Student: The target is CutA1, a divalent ion tolerance protein from Pterygota, and the binder is an antibody Fv with a VH and a VL chain, each numbered sequentially.
Target sequence: MEYEPGTHSVAYVTAPNDETAKKIARGLVENKLAACVNIIPQITSIYEWKDKIEEDSEVLMMIKTRTSIIEELTKYVRENHPYEVCEVITLPIQSGNPPYLKWLGEAVKEKN
Starting binder, the first parent sequence: VH: EVKLQESGGGLVQPGGSLKLSCATSGFGLQKVPDYWVRQTPEKRLEWVAYINSNGRETYYPDTVKGRFTISRDNAKNTLYLQMSRLKSEDTAMYYCAREIIFTYKVYWGQGTTVTVSS VL: DIVLTQSPSSLSASLGDTITITCHASQNVNIFVSWYQQKPGNIPKLLIYKASNLQTGVPSRFSGSGSGTGFTLTISSLQPEDIATYYCQQDRGNTMTFGGGTKLEIK

Here is the predicted structure of the unmutated complex.
Amino acid sequence: MEYEPGTHSVAYVTAPNDETAKKIARGLVENKLAACVNIIPQITSIYEWKDKIEEDSEVLMMIKTRTSIIEELTKYVRENHPYEVCEVITLPIQSGNPPYLKWLGEAVKEKN
Amino acid sequence: EVKLQESGGGLVQPGGSLKLSCATSGFGLQKVPDYWVRQTPEKRLEWVAYINSNGRETYYPDTVKGRFTISRDNAKNTLYLQMSRLKSEDTAMYYCAREIIFTYKVYWGQGTTVTVSS
Amino acid sequence: DIVLTQSPSSLSASLGDTITITCHASQNVNIFVSWYQQKPGNIPKLLIYKASNLQTGVPSRFSGSGSGTGFTLTISSLQPEDIATYYCQQDRGNTMTFGGGTKLEIK
């Protein structure tokens, strides 16, 4: 069966450090809210706040999951994230390696 | 629940030094810059120090630059203000304050009094 | 250094009145002006942020306006609990300054 574009999504979440990212990532996988989380260390976040450029050292989580579960995934991240306003943004997966996309779908629970 | 509590105020002679502490709790450690703000006996509010969330950037007004040093120890959840070469005009109630970036929320402590007199 | 000049320094008004307090910045501060209320014995309380946004829990009789160098706090239908000192504050970029305060009394 051919993969339909957008059936799965990547979610990006920043975290303050590796320990926090690993804790959230384990919880997501254990609760079947994500198939896999790649943790990218030592990122620099640059943004403007009140006309000043801010620079933070952070960690980036790349979360592979079903699009249908994004709402529940976002709730889990908000509830377990140390930031008051945590970043959770998503991109649809256009295509990928068929065996991997199949496994991804099987690893994540379906929305009830 | 978020909380800030200052300590270390007291009476000190002109030319003296004093270190204030501010215990913080209930906050994450990123995107929360800190301030020290003082209120004089005449009720004027004056900012005296800024430090960003990771502790690498600090700023001071000219009135205290070179005499005051802000620092933070994120492992201990504590903000500090080291004051040196104190003058009578430094007499004030000193507040720590923490902003949560993107929300415009600012949390204030209850203050600690510093009195500089002979 | 950005100086905020707040007017008037004190104000006496009757219950039910509408009053305005102005704040002039010596340099452009964009919209990054906040207004604080301080009652005797209390810490300052944020009323307005980004010049015109009402903080959660603040009565709608408080409003703010302005951008650039000129800002106004308006209090309508004055109530007894509005007795306080009011401060404007700017925090554009890496500086923060406060106005001199306006002491509000109810006749």

Tutor: The structures we discuss are computed models, and whether each change helps or hurts binding is likewise a computer prediction that no experiment has confirmed.

Student: Is the first variant, VH R56→H + Y104→R, likely to make the binder stickier toward the target?

Tutor: No, it is predicted to be less sticky, so the parent sequence stays. In the third VH loop (H3), Y104 lies against the target's W49 and K50. R104 instead brings a positive charge close to the positive K50, and that repulsion may be the cost. R56, in H2, only grazes the target's S57, and H56 has no steady contact. The two mutations are tested together, so neither can be blamed alone.

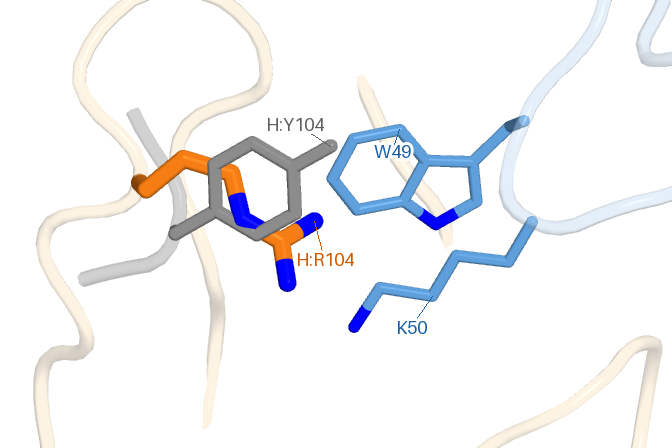
Close-up of VH Y104→R near the target's W49 and K50, with the old side chain gray, the new one orange and target residues blue. These views use one predicted model apiece and draw its polar contacts as dashes; the text goes by what most predictions agree on, which may be fewer bonds.

Student: Does VH K31→H, in H1, strengthen how the binder holds onto the target?

Tutor: No, binding is predicted to stay roughly where it was, and the parent sequence is kept. K31 forms salt bridges with the target's D56 and E58 and rests on Y83. H31 gives those up for hydrogen bonds to Y47 and D56, and touches both. The new polar contacts probably make up for the lost charge pairs.

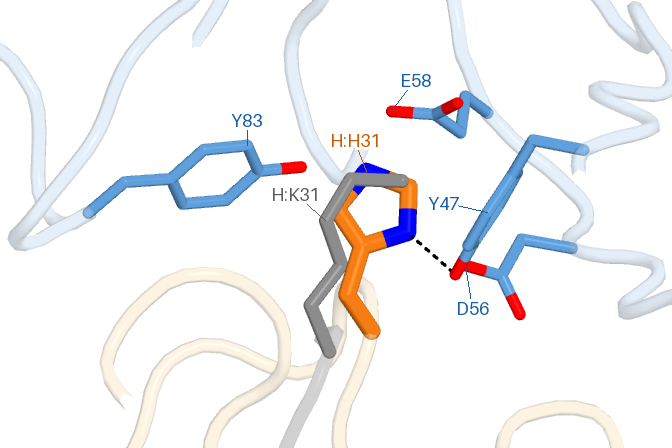
Close-up of VH K31→H with the target's Y47, D56, E58 and Y83.

Student: What's the binding outcome of VH I101→L + Y104→F, both in H3?

Tutor: A predicted reduction, so the parent sequence doesn't change. The mutated residues keep their contacts: L101 touches the target's W49 and adds Y47, while F104 still lies against W49 and K50. Between them, though, the unmutated F102 loses its contacts with Y47 and W49. That lost aromatic packing may explain the drop, but the pair doesn't show which mutation causes it.

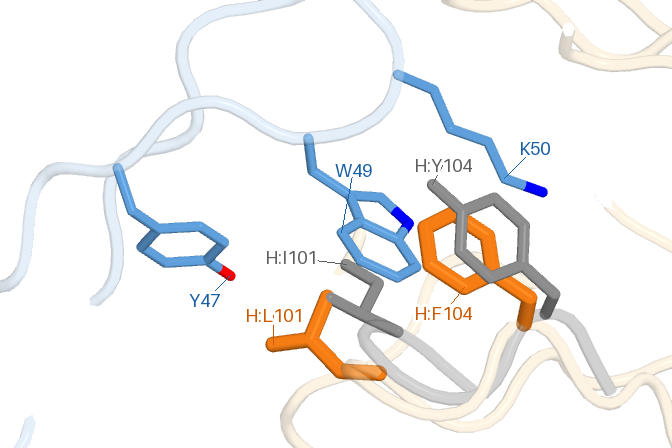
Close-up of VH I101→L and Y104→F with the target's Y47, W49 and K50.

Student: Could you tell me whether VH L29→G + VL R92→Y improves the affinity of this binder for the target?

Tutor: No, affinity is predicted to drop, and the parent sequence stands. VH L29, in H1, has no steady target contact, whereas VL R92, in L3, forms a salt bridge with the target's D51. The variant's binding pose is too uncertain to read new contacts from. Tyrosine has no positive charge to offer D51, which is a plausible cause, though the glycine could matter too.

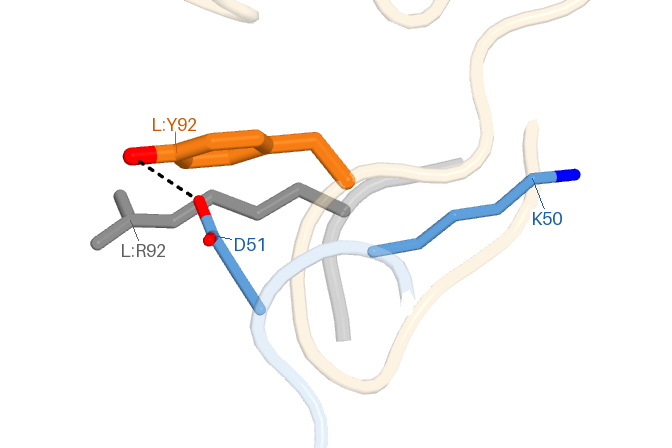
Close-up of VL R92→Y with the target's K50 and D51.

Student: Does VH L29→D + F102→L improve complementarity at the interface with the target?

Tutor: Yes, binding is predicted to improve, and this variant becomes the parent sequence. D29 now touches the target's P16 and P82, where L29 had no steady contact. In H3, F102 packs against Y47 and W49, while L102 packs against W49 and V85. Nearby, Q30 gains hydrogen bonds to the backbone of P82 and E84. The smaller leucine may suit its patch better, but the gain belongs to the pair.

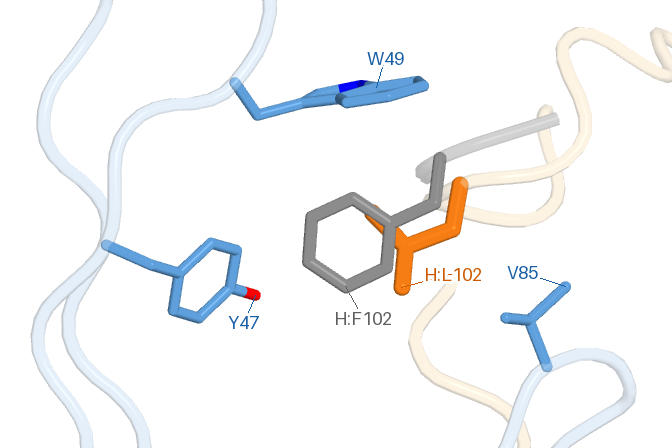
Close-up of VH F102→L with the target's Y47, W49 and V85.

Student: Is VH Q30→R + VL G93→A likely to make this new parent stickier toward the target?

Tutor: No, the model expects it to be less sticky, so the parent sequence remains. Q30 hydrogen-bonds to the backbone of the target's P82 and E84 and touches Y83. R30 has a salt bridge with E84 instead, while VH K105 loses its own salt bridge with that residue. Two positive side chains may be competing for one acid. VL A93 keeps the backbone-to-backbone hydrogen bond that G93 makes with K50.

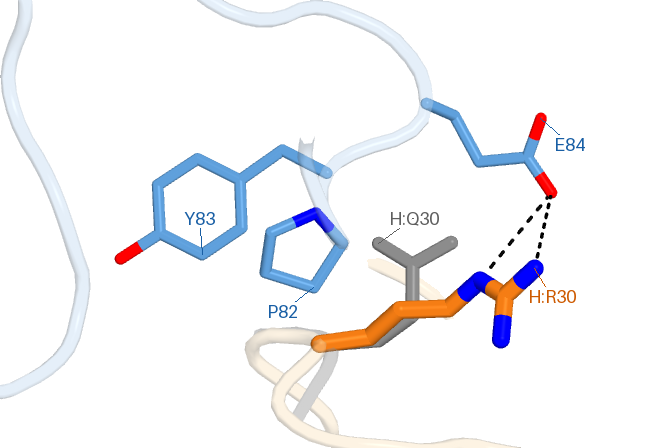
Close-up of VH Q30→R with the target's P82, Y83 and E84.

Student: Does VH Y50→D + VL D91→S strengthen how the binder holds onto the target?

Tutor: No, binding is predicted to get weaker, and the parent sequence is unchanged. VL D91, in L3, has a salt bridge with the target's K50. S91 still touches K50 and hydrogen-bonds to it, but carries no charge, which probably costs something. VH Y50, in H2, barely meets the target's E54, and D50 has no steady contact. The mutations aren't separated here.

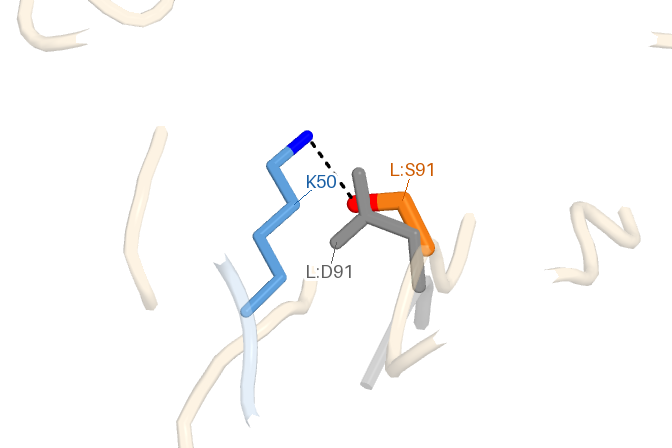
Close-up of VL D91→S with the target's K50.

Student: What's the binding outcome of VH P33→E, in H1?

Tutor: A predicted improvement, and since it is a single mutation, the credit is its own. It gives the new parent sequence. P33 has no steady target contact; E33 hydrogen-bonds to the target's W49, despite sitting near the like-charged E54. Elsewhere in VH, N52 gains a hydrogen bond to E54 and I101 now reaches Y47. A polar side chain in place of proline probably allows the new bond to W49.

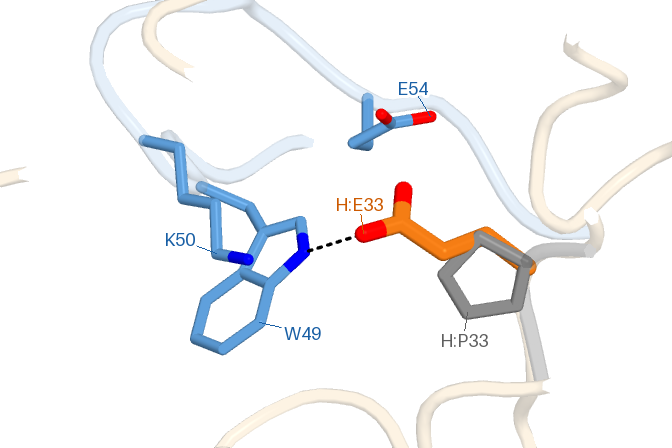
Close-up of VH P33→E with the target's W49, K50 and E54.

Student: Does VH I101→K + L102→Y improve the affinity of this binder for the target?

Tutor: No, affinity is predicted to drop, so the parent sequence holds. The new side chains look well connected: K101 keeps the target's Y47 and W49 and adds a salt bridge with E54, and Y102 keeps W49 and V85 and adds Y47. In H1, however, D29 loses P16 and K31 loses its packing against D56. The contacts don't clearly explain the result.

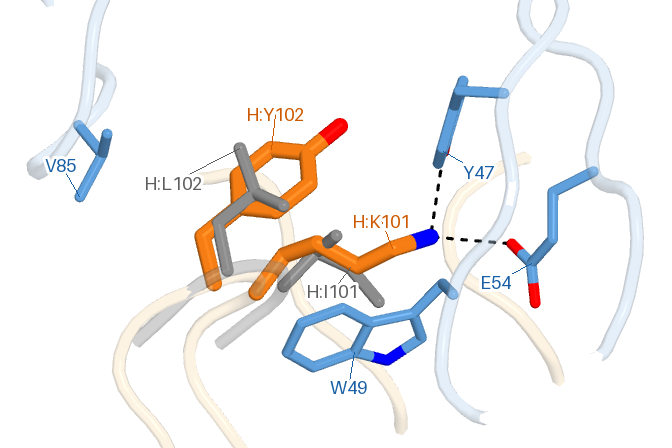
Close-up of VH I101→K and L102→Y with the target's Y47, W49, E54 and V85.

Student: Does VH T103→A + VL G93→N + N94→T improve complementarity at the interface with the target?

Tutor: Yes, binding is predicted to improve, and this variant becomes the parent sequence. The direct contacts hardly change. VH A103 still touches the target's E84, VL N93 keeps the backbone-to-backbone hydrogen bond with K50, and VL T94 still touches K52. VH I100 also regains contact with E84. That is too little to explain the gain, and no single mutation can claim it.

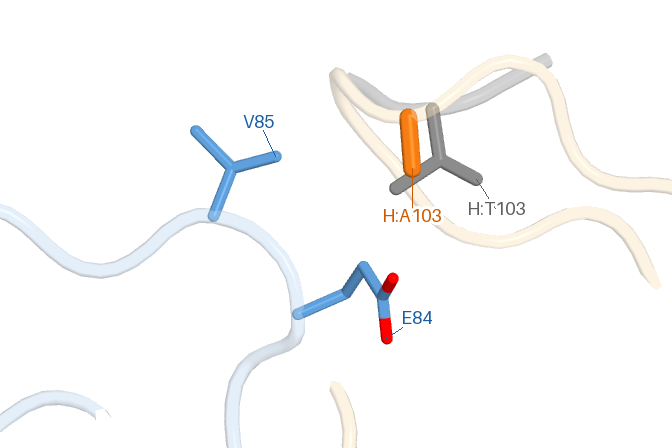
Close-up of VH T103→A with the target's E84 and V85.

Student: Is VH Y35→S likely to make the binder stickier toward the target?

Tutor: No, its stickiness is predicted to be about the same, and the parent sequence stays. Y35, at the end of H1, only grazes the target's K50, and S35 has no steady contact. With so little touching the target there, there is probably little to lose.

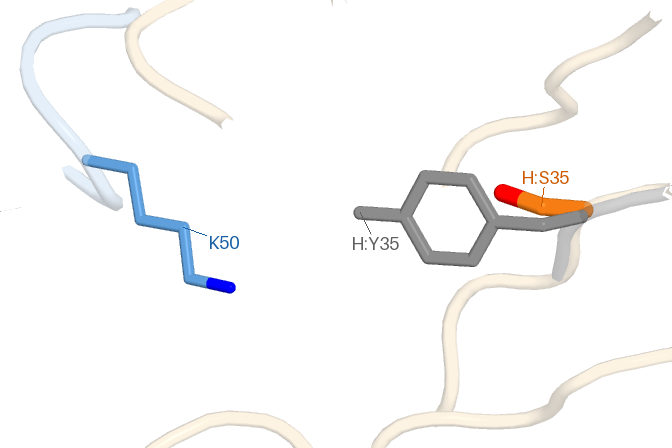
Close-up of VH Y35→S with the target's K50.

Student: Does VH K105→R + VL R92→N + N93→W strengthen how the binder holds onto the target?

Tutor: No, the prediction is weaker binding, and the parent sequence is kept. VH R105 preserves the salt bridge with the target's E84. VL W93 keeps the backbone hydrogen bond with K50 and adds contacts with D51 and K52. VL N92, by contrast, only brushes K50 and D51, where R92 has a salt bridge with D51. Losing that charge pair is a likely cause, though three mutations change at once.

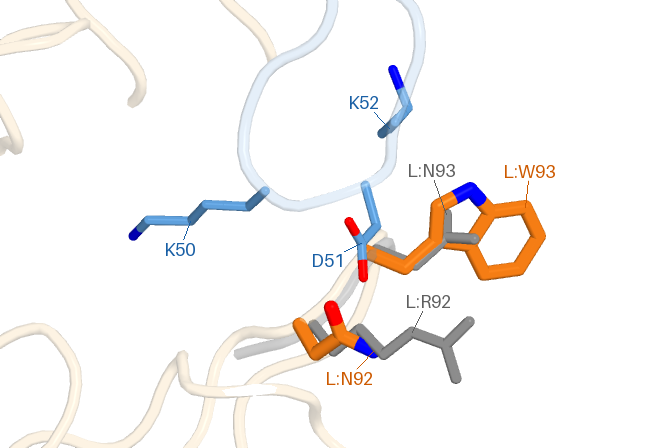
Close-up of VL R92→N and N93→W with the target's K50, D51 and K52.

Student: What's the binding outcome of VH I101→D?

Tutor: A predicted reduction, this time from one mutation, so the parent sequence stays. I101 packs against the target's Y47 and W49. D101 touches and hydrogen-bonds to Y47 but loses W49. Elsewhere, VH E33 loses its salt bridge with K50, and Q30 its bond to the backbone of P82. A charged side chain is probably a poor replacement for a greasy one beside those aromatic rings.

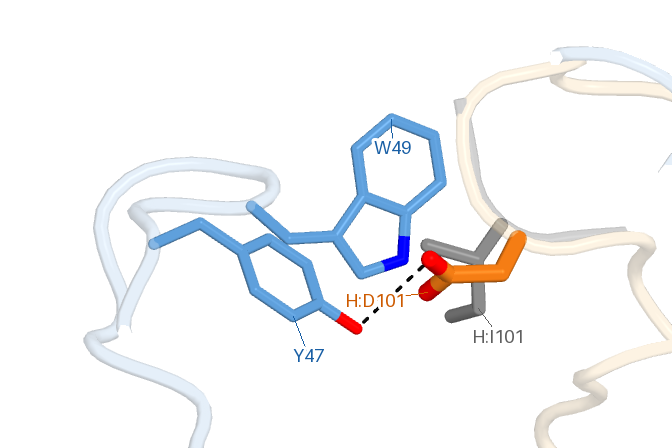
Close-up of VH I101→D with the target's Y47 and W49.

Student: Could you tell me whether VH Y35→N + VL F32→Q + R92→V improves the affinity of the binder for the target?

Tutor: No, affinity is predicted to drop, and the parent sequence is retained. VL F32, in L1, lies against the target's K50 and D51, but Q32 touches only K50. VL V92 merely grazes the spot where R92 pairs with D51, and the nearby VL N30 loses its hydrogen bond to D51. VH N35 makes no steady contact. Uncharged valine can't replace arginine's salt bridge, a likely part of the loss.

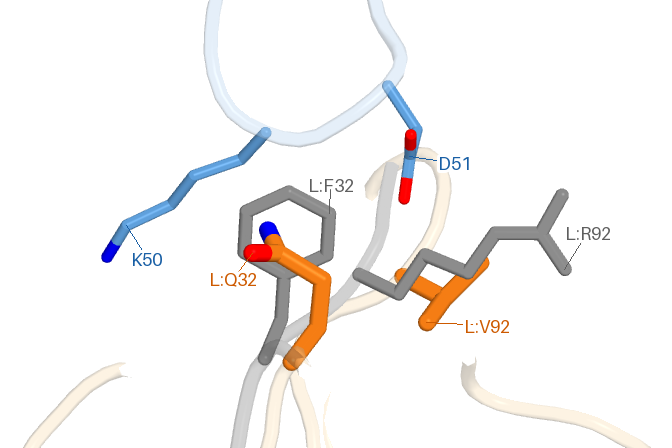
Close-up of VL F32→Q and R92→V with the target's K50 and D51.

Student: Does VH D29→V improve complementarity at the interface with the target?

Tutor: No, binding is predicted to worsen, and the parent sequence stays. D29 touches the target's P16 and P82 and hydrogen-bonds to N17; V29 touches only P16. Valine's nonpolar side chain can't make that hydrogen bond, which probably matters. Further off, VH E33 loses its salt bridge with K50 and I101 loses Y47.

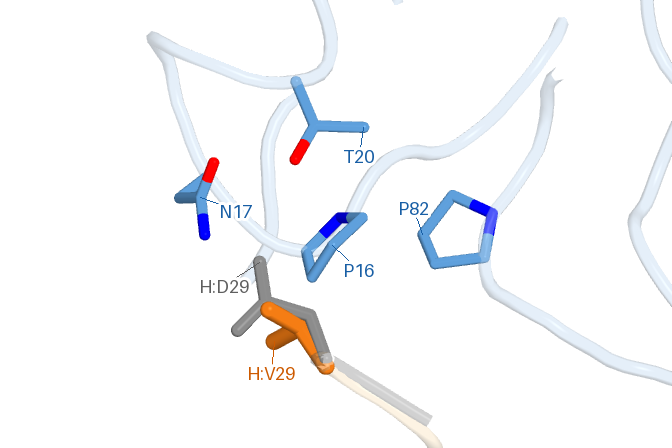
Close-up of VH D29→V with the target's P16, N17, T20 and P82.

Student: Is VH D29→F + E33→L + VL R92→K likely to make the binder stickier toward the target?

Tutor: No, it is predicted to be far less sticky, and the parent sequence stays. VH F29 has no steady contact, while its neighbor F27 now touches the target's P16, P82 and Y83. VH L33 barely reaches W49 and E54, whereas E33 bonds to W49 and pairs with K50. VL K92 keeps the salt bridge with D51. Swapping two acidic side chains for greasy ones is the likelier source of the loss, though the trio leaves this unproven.

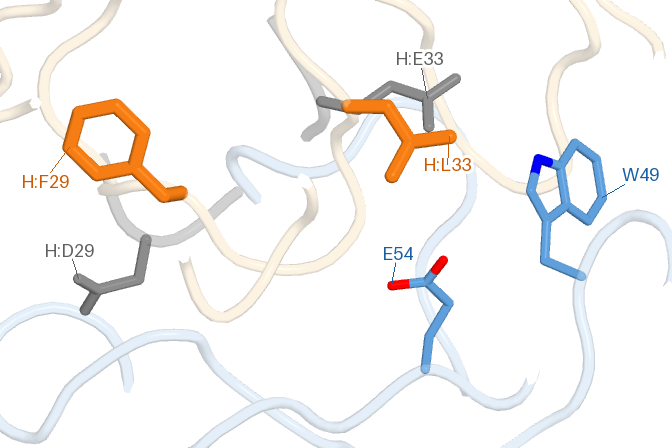
Close-up of VH D29→F and E33→L with the target's W49 and E54, the old binder laid onto the new pose.

Student: Does VH Y50→R + S53→A, both in H2, strengthen how the binder holds onto the target?

Tutor: No, binding is predicted to stay roughly level, so the parent sequence is unchanged. S53 hydrogen-bonds to the target's D56, while A53 only grazes D56 and Y47. Y50 barely touches E54, and R50 has no steady contact. VH E33 also loses its salt bridge with K50, yet VL N93 gains a hydrogen bond to the backbone of D51. The contacts alone don't explain why the result is so even.

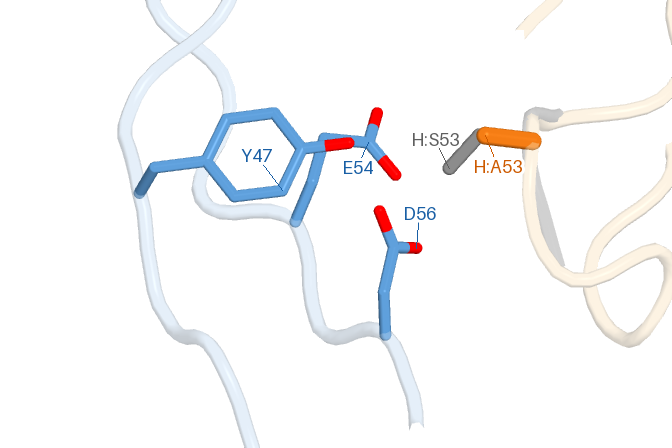
Close-up of VH S53→A with the target's Y47, E54 and D56.

Student: Which sequence is the overall best?

Tutor: The parent sequence that came from VH T103→A + VL G93→N + N94→T. It also carries VH L29→D, P33→E and F102→L, and is predicted to bind far better than the starting binder.
Final binder: VH: EVKLQESGGGLVQPGGSLKLSCATSGFGDQKVEDYWVRQTPEKRLEWVAYINSNGRETYYPDTVKGRFTISRDNAKNTLYLQMSRLKSEDTAMYYCAREIILAYKVYWGQGTTVTVSS VL: DIVLTQSPSSLSASLGDTITITCHASQNVNIFVSWYQQKPGNIPKLLIYKASNLQTGVPSRFSGSGSGTGFTLTISSLQPEDIATYYCQQDRNTTMTFGGGTKLEIK

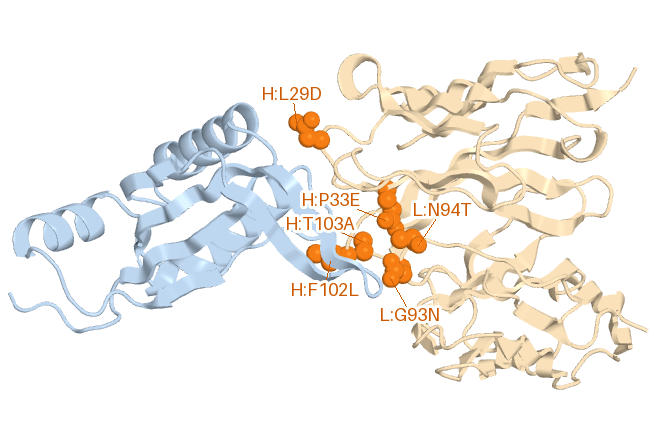
The whole final complex, with the target pale blue, the binder pale orange and the side chains that differ from the start shown as orange spheres.

Student: So what does this target want from a binder?

Tutor: The predictions favor matching a patch where charges of both signs surround aromatic residues. In VH H1, they favor acids at 29 and 33: D29 beside the target's P16, N17 and P82, and E33 by W49 and K50. The evidence is firmest for E33 over proline and D29 over valine, each tested alone. Q30 looks worth keeping, while position 31 accepts lysine or histidine.

In H3, position 101 wants a greasy side chain against Y47 and W49; aspartate alone hurts there. Leucine at 102 and tyrosine at 104 are favored too, but only from combined mutations. In VL, the models favor a positive side chain at 92 facing D51 and a negative one at 91 facing K50. Every replacement of R92 comes in a losing combination, even lysine, so its own share is unsettled.

What to avoid, then, is a positive charge beside K50, greasy side chains at VH 29, and the loss of charge opposite D51. VH 35 barely touches the target and tolerates serine, so changes there promise little.